# Minibinder design review: the bromodomain of yeast Bdf1

The binder covered a surface of helices and loops on the bromodomain of Bromodomain-containing factor 1 (Bdf1) from Saccharomyces cerevisiae. Tyrosine, isoleucine and methionine side chains made this patch largely hydrophobic, with basic residues at its margins.

Target sequence: KRLQQAMKFCQSVLKELMAKKHASYNYPFLEPVDPVSMNLPTYFDYVKEPMDLGTIAKKLNDWQYQTMEDFERDVRLVFKNCYTFNPDGTIVNMMGHRLEEVFNSKWADR

Starting minibinder, 84 residues: NEEEIIMRLIRRLLRAFRRIQRYRRRRDDDDDDDDDDEDEYDEDAAAFSRIAWRLEQLFRRNGIPGLRDALNRLFRYFLRLVSQ

A model of the two together, with the target as the first chain:
């Protein structure tokens, strides 16, 4: 019961992060990074634990999160990976920071 | 010709940006929001963002740091604009 309500809240936060109104800065994070097709040969040298919003959606649907904090950890990992691979001042880094602001705003309502 | 591709993308980027600025001015002067206008705004903002990222990659590959820096500054402004 309480877990079900907590996971519904997480679903609403994820839905917001993936929403069309954020499309100008959320698109790099919607699916797993594919370093071969994106010509990023060093990606896995920097990012040891890949994560993306699509994978988080699947984990939510499959009940793989036991707590809201487990969900938050994966979301924060998406952004941490972004900052690890993309230096400050680059476009994807800026997109990551903007989307994390959206997350922080929604997460405050928990 | 990569140079022609870059110039075409720059023109598309600036056209999208001008449309975004026009939407913002309309909204500031007129409180009447139409859902169709909001969808076009969102599509233009997404197009701007994707073109900007592709240009950043092209500038990096071709060793044009001055244009890359200018593009990154423009993108920072764009994000502030769409966040208002």
């Amino acid at each position: 019961k309480r877990l079900q309500q907590a996971m519904k809240f997480c679903q609403s936060v994820l839905k917001e992060l993936m929403a069309k109104k954020h499309a100008s800065y959320n698109y790099p994070f919607l699916e797993p990074v594919d370093p071969v097709s994106m010509n990023l040969p060093t990606y896995f040298d920097y990012v040891k634990e890949p994560m993306d919003l699509g994978t988080i959606a699947k984990k939510l649907n499959d009940w793989q999160y036991q707590t809201m904090e487990d969900f938050e950890r994966d979301v924060r990992l998406v952004f941490k990976n972004c900052y690890t691979f993309n230096p400050d001042g680059t476009i994807v880094n800026m997109m990551g920071h903007r989307l994390e602001e959206v997350f922080n705003s929604k997460w405050a309502d928990r | 010709n990569e140079e022609e591709i870059i110039m075409r993308l720059i023109r598309r980027l600036l056209r999208a940006f001008r449309r975004i600025q026009r939407y913002r001015r309309r909204r500031d002067d007129d409180d009447d929001d139409d859902d169709d206008d909001e969808d076009e705004y969102d599509e233009d903002a997404a197009a701007f963002s994707r073109i900007a990222w592709r240009l950043e990659q092209l500038f990096r590959r071709n060793g044009i740091p001055g244009l890359r820096d200018a593009l990154n500054r423009l993108f920072r402004y764009f994000l502030r604009l769409v966040s208002q």

Binder helix 2 lay across target K20, S24 and Y27 and reached T90 to V92, while helix 3 mainly covered the target stretch from G89 to R98. All structures and binding outcomes here were predicted by computation, and none was measured. Each variant was compared with the parent sequence, the best design up to that point.

## 1. A46L/E56F/N72S/F75L

Binder A46 had grazed target S24, and E56 had lain against target T90 and I91, hydrogen bonding to the latter's backbone. Binder N72 had contacted target G89 and M94, and F75 had covered target I91, M94 and M95. The modelled interaction became far weaker. No reliable pose emerged, so no single mutation could be blamed.

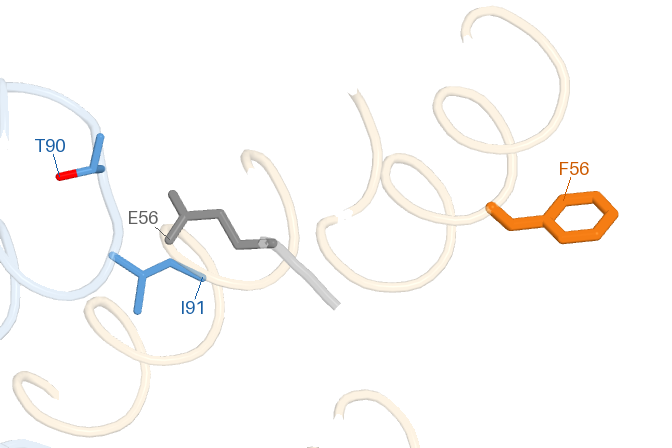
E56F overlaid on the parent pose near target T90 and I91, with the old side chain gray, the new one orange and target residues blue. The close-ups each come from a single predicted structure, whose polar contacts are dashed; a bond that most other predictions lack is treated as absent in the text.

## 2. W53Y/E56T/L79F/S83W

Along with E56, this variant replaced binder W53, which rested on target Y27 and V92, L79, which met target Y25 and M94, and S83, which hydrogen bonded to target R98. Predicted binding weakened sharply, and the binder's placement was uncertain. Reshaping both helices may have spoiled their fit.

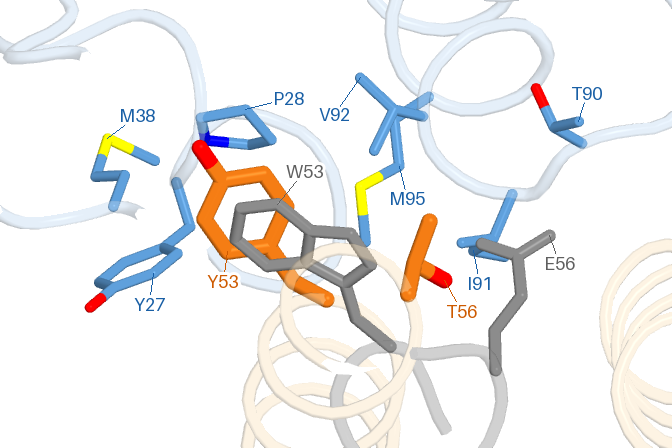
W53Y/E56T near target Y27, T90, I91 and V92.

## 3. D42E/A46L/W53T/E56D

Binder D42 had only brushed target K20 and K21, and A46 target S24, while W53 and E56 spanned target Y27 and T90 to V92. The modelled interaction was about as strong as before, and the parent sequence stayed.

E42 formed a salt bridge with target K20. L46 packed against target Y27 and T53 hydrogen bonded to it, while D56 kept the bond to the target I91 backbone. The new contacts may have offset the loss of the tryptophan ring.

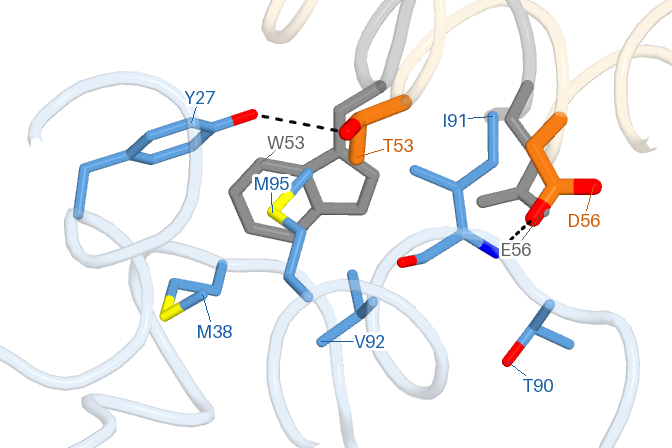
W53T/E56D near target Y27, T90, I91 and V92.

## 4. A46I/E56L/N72H/R76W

Binder E56 and N72 had hydrogen bonded to the target backbone at I91 and G89, R76 had leaned on target M94, and A46 had sat near target S24. The result was a much weaker modelled interaction with no dependable pose. Leucine's side chain cannot hydrogen bond as E56 did, which was one possible contributor.

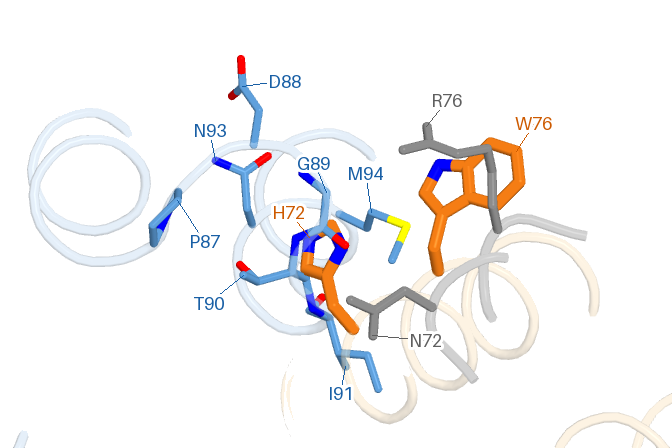
N72H/R76W overlaid on the parent pose near target G89, T90 and M94.

## 5. A45F/R50I/W53F/R76K

Binder R50 and W53 had both packed against target Y27, A45 had skimmed target S24, and R76 had met target M94. Predicted binding fell steeply, leaving no trustworthy contacts to inspect. A bulky ring at position 45 might have crowded the target loop, but its effect was not isolated.

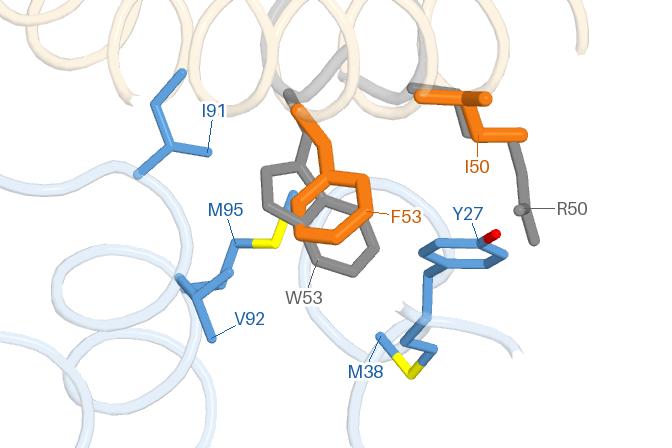
R50I/W53F near target Y27, M38 and V92.

## 6. D39Y/S49G/F75L/R76L

Binder D39 had formed a salt bridge with target K20, S49 had hydrogen bonded to target S24 and Y27, and F75 and R76 had shared target M94. The modelled interaction grew far weaker, without a credible pose. Lost polar contacts and a helix-loosening glycine were both plausible causes.

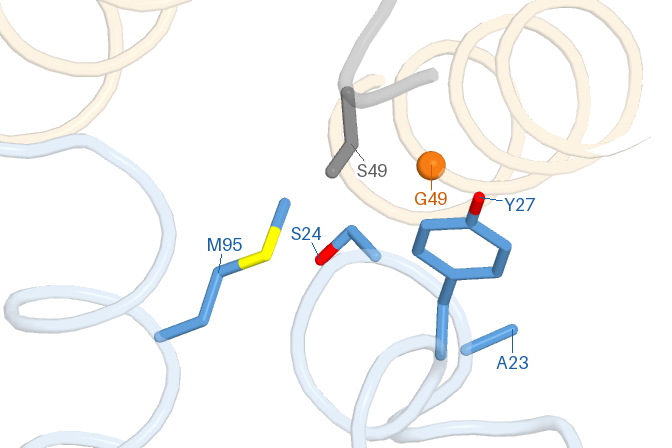
S49G near target A23, S24, Y27 and M95.

## 7. W53F/N72E/F75M/L79Y

Binder N72, F75 and L79 had all touched target M94, while W53 lay on target Y27 and V92. Binding was predicted to be much weaker. The binder could not be placed reliably, so contacts offered no explanation.

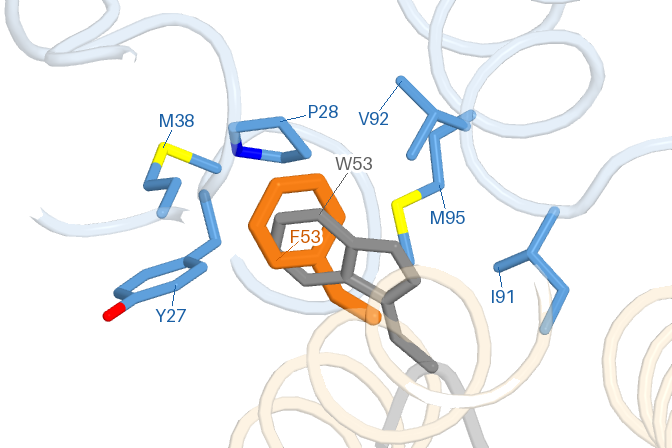
W53F near target Y27, P28 and V92.

## 8. S49A

Binder S49 had nestled against target S24, hydrogen bonding to that residue's backbone and to target Y27. Removing its hydroxyl weakened the modelled interaction. A49 still packed against target S24 but made none of those bonds, suggesting that small size alone was insufficient here.

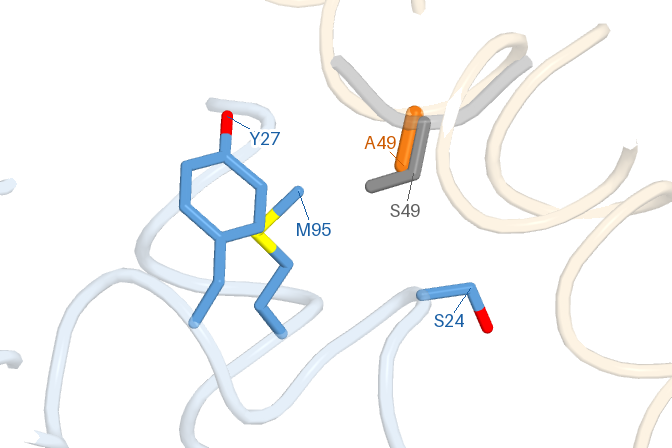
S49A near target S24, Y27 and M95.

## 9. L71V

Binder L71, on helix 3, had rested against target I91. With valine there, the modelled interaction became far weaker. V71 scarcely reached its partner, so leucine's extra length probably mattered for burying it. Valine's lower helix propensity may have added to the cost.

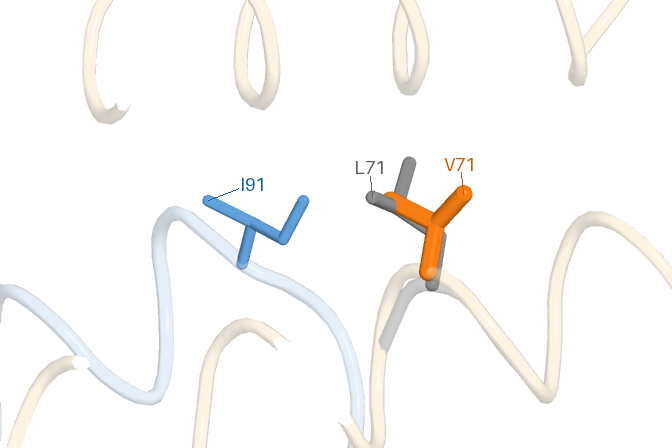
L71V beside target I91.

## 10. S83G

Near the binder's C terminus, S83 had hydrogen bonded to target R98. Predicted binding was essentially unchanged, and the mutation was not kept. G83 made only glancing contact, but the backbone of binder L79 now bonded to target R98, perhaps compensating.

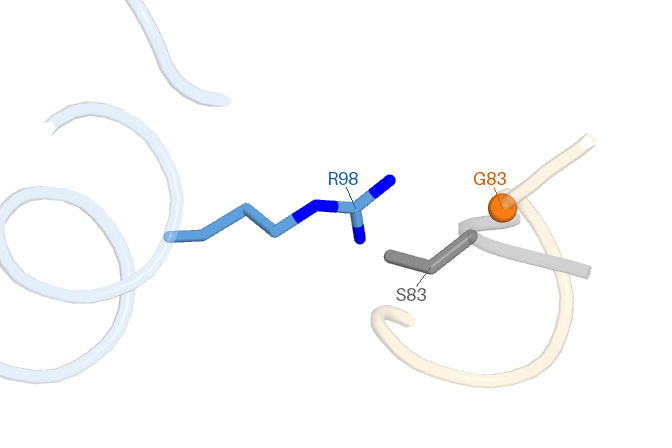
S83G beside target R98.

## 11. N72R

Binder N72, on helix 3, had hydrogen bonded to the target G89 backbone and touched target M94. The modelled interaction got stronger, and this variant became the parent sequence.

R72 gave up the hydrogen bond but packed against both target T90 and M94, while binder S49 gained packing with target Y27. Arginine's long aliphatic stem probably covered this surface better than the short, polar asparagine.

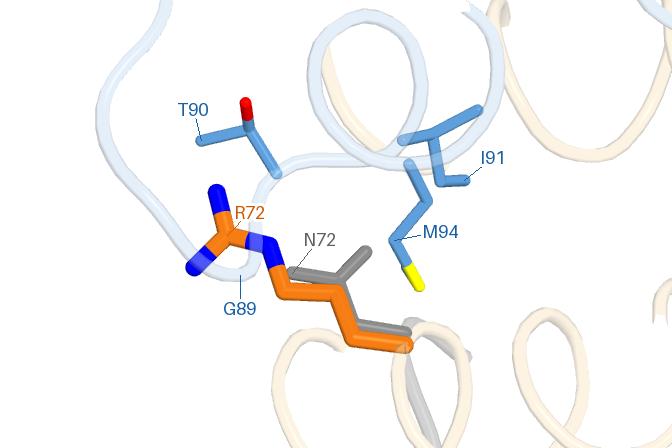
N72R near target G89, T90, I91 and M94.

## 12. A46L/S49D/R72F/R76Q

Binder A46 had bordered target S24, S49 had bonded to target S24 and Y27, and both arginines had lain on target M94. A large drop in predicted binding followed, with no settled pose. Aspartate may have been unwelcome in the snug serine site, although the other mutations could also have been responsible.

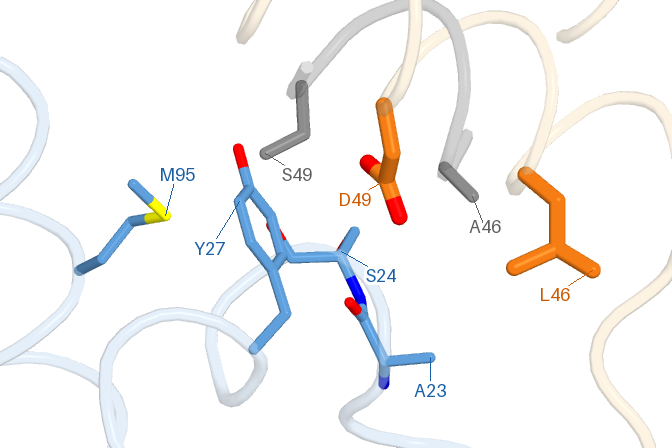
A46L/S49D overlaid on the parent pose near target A23, S24 and Y27.

## 13. R50K

Binder R50 had packed against target Y27 and hydrogen bonded to it through its own backbone. The modelled interaction held steady, and the parent sequence was retained. K50 lost the bond but preserved the packing, probably because lysine offers a similar aliphatic stem.

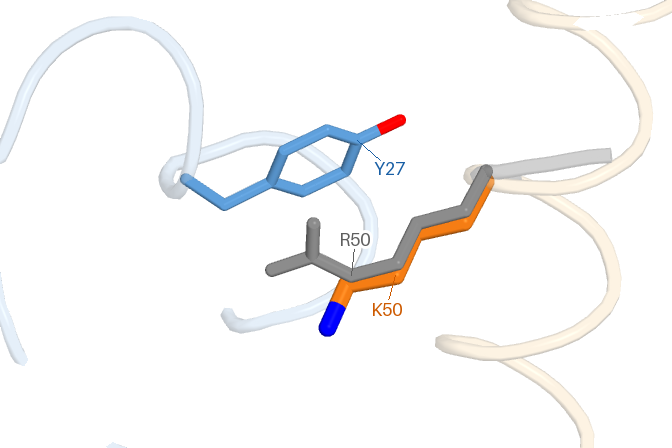
R50K beside target Y27.

## 14. R50V/W53F/E56Q/F75Y

In this parent, binder W53 had touched target Y27, P28, M38 and V92. R50 had also met target Y27, and E56 and F75 had shared target I91. The modelled interaction weakened greatly, and no pose was reliable. A hydroxyl at position 75 may have suited the hydrophobic patch poorly, though the cause remained unresolved.

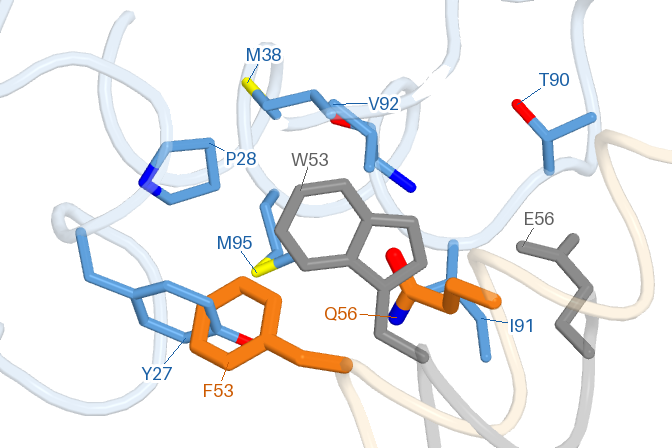
W53F/E56Q overlaid on the parent pose near target Y27, P28, M38, I91 and V92.

## 15. S49A

With R72 present, binder S49 had both packed against and hydrogen bonded to target S24 and Y27. Alanine made the modelled interaction far weaker. A49 retained only the packing with target S24, and binder R50 lost its backbone bond to target Y27. The serine therefore seemed to organize its neighbour's contact as well as its own.

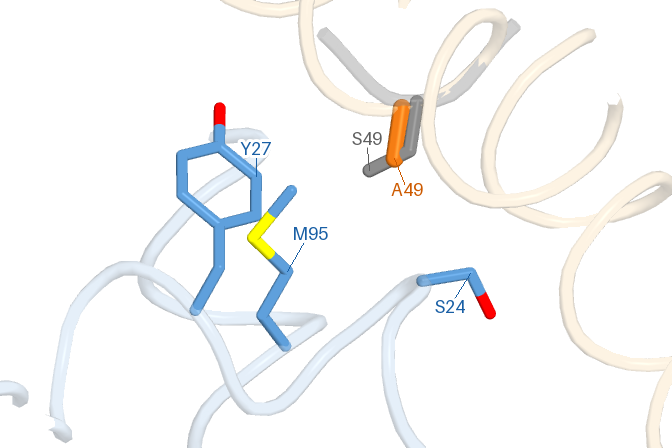
S49A near target S24, Y27 and M95.

## 16. D42Y/A46T/G66E/S83A

Binder D42 and G66 had made no lasting target contact, A46 had grazed target S24, and S83 had bonded to and packed against target R98. The modelled interaction strengthened, and all four mutations entered the parent sequence.

Y42 lay against target K20 and K21, T46 brushed target A23 and S24, A83 hardly met target R98, and E66 found no steady partner. An aromatic ring resting on lysine stems was a plausible source of the gain, as was better helix stability, but no mutation was tested alone.

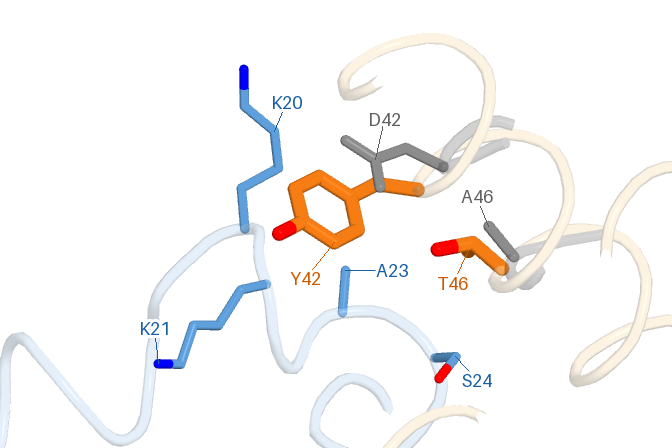
D42Y/A46T near target K20, K21, A23 and S24.

## 17. R50K

Binder R50 still had its packing and backbone hydrogen bond with target Y27. Lysine left predicted binding about the same and was not adopted. K50 preserved both contacts, again suggesting that either long, basic side chain could serve.

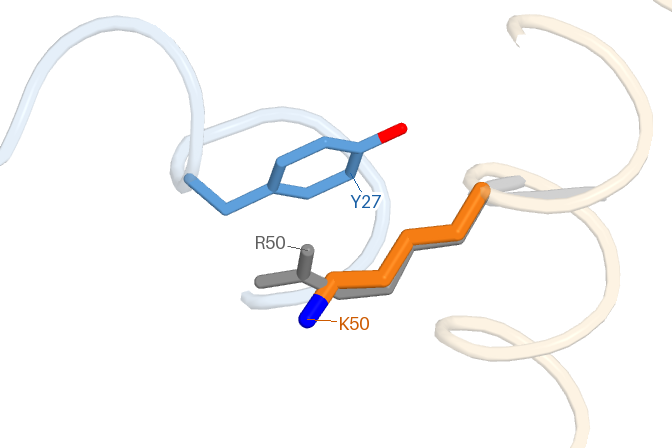
R50K beside target Y27.

## 18. A45G/W53R/F75R/A83Y

Binder W53 had covered target Y27 and V92, and F75 target I91, M94 and M95. Binder A45 and A83 had lightly touched target S24 and R98, respectively. The modelled interaction ended up much weaker, with no convincing pose. Placing charged groups over hydrophobic surface probably contributed.

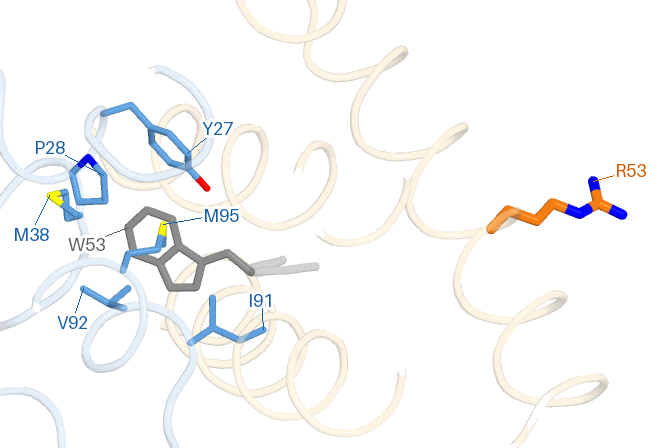
W53R overlaid on the parent pose near target Y27, I91, V92 and M95.

## What the target favored

Variant 16 was the best design, carrying D42Y/A46T/G66E/N72R/S83A. Its interface was confidently predicted, and its modelled interaction was far stronger than that of the starting design.

Final sequence: NEEEIIMRLIRRLLRAFRRIQRYRRRRDDDDDDDDDDEDEYYEDATAFSRIAWRLEQLFRRNGIPELRDALRRLFRYFLRLVAQ

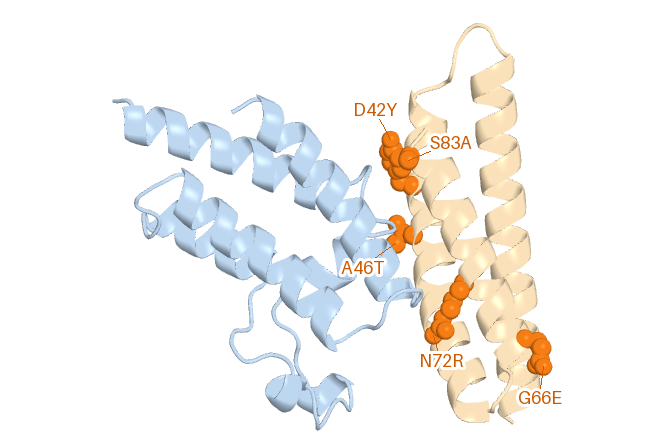
The final complex, with the target pale blue, the binder pale orange and side chains that differ from the start as orange spheres.

Single mutations gave the clearest guidance. The predictions favored serine at binder position 49 to hydrogen bond with target S24 and Y27, leucine at 71 to reach target I91, and a long arginine at 72 across target T90 and M94.

Combined mutations gave less certain support for an aromatic ring at 42 beside the target lysines, an acidic residue at 56 by the target I91 backbone, and phenylalanine at 75 over target I91, M94 and M95. Binder W53 covered target Y27 and V92, although one combination tolerated threonine there. Position 50 accepted lysine or arginine, and 83 accepted small residues.

The predictions argued against removing the S49 hydroxyl, shortening L71, or replacing several central contacts at once. Every variant that altered binder F75 had far weaker predicted binding, though each carried other mutations too.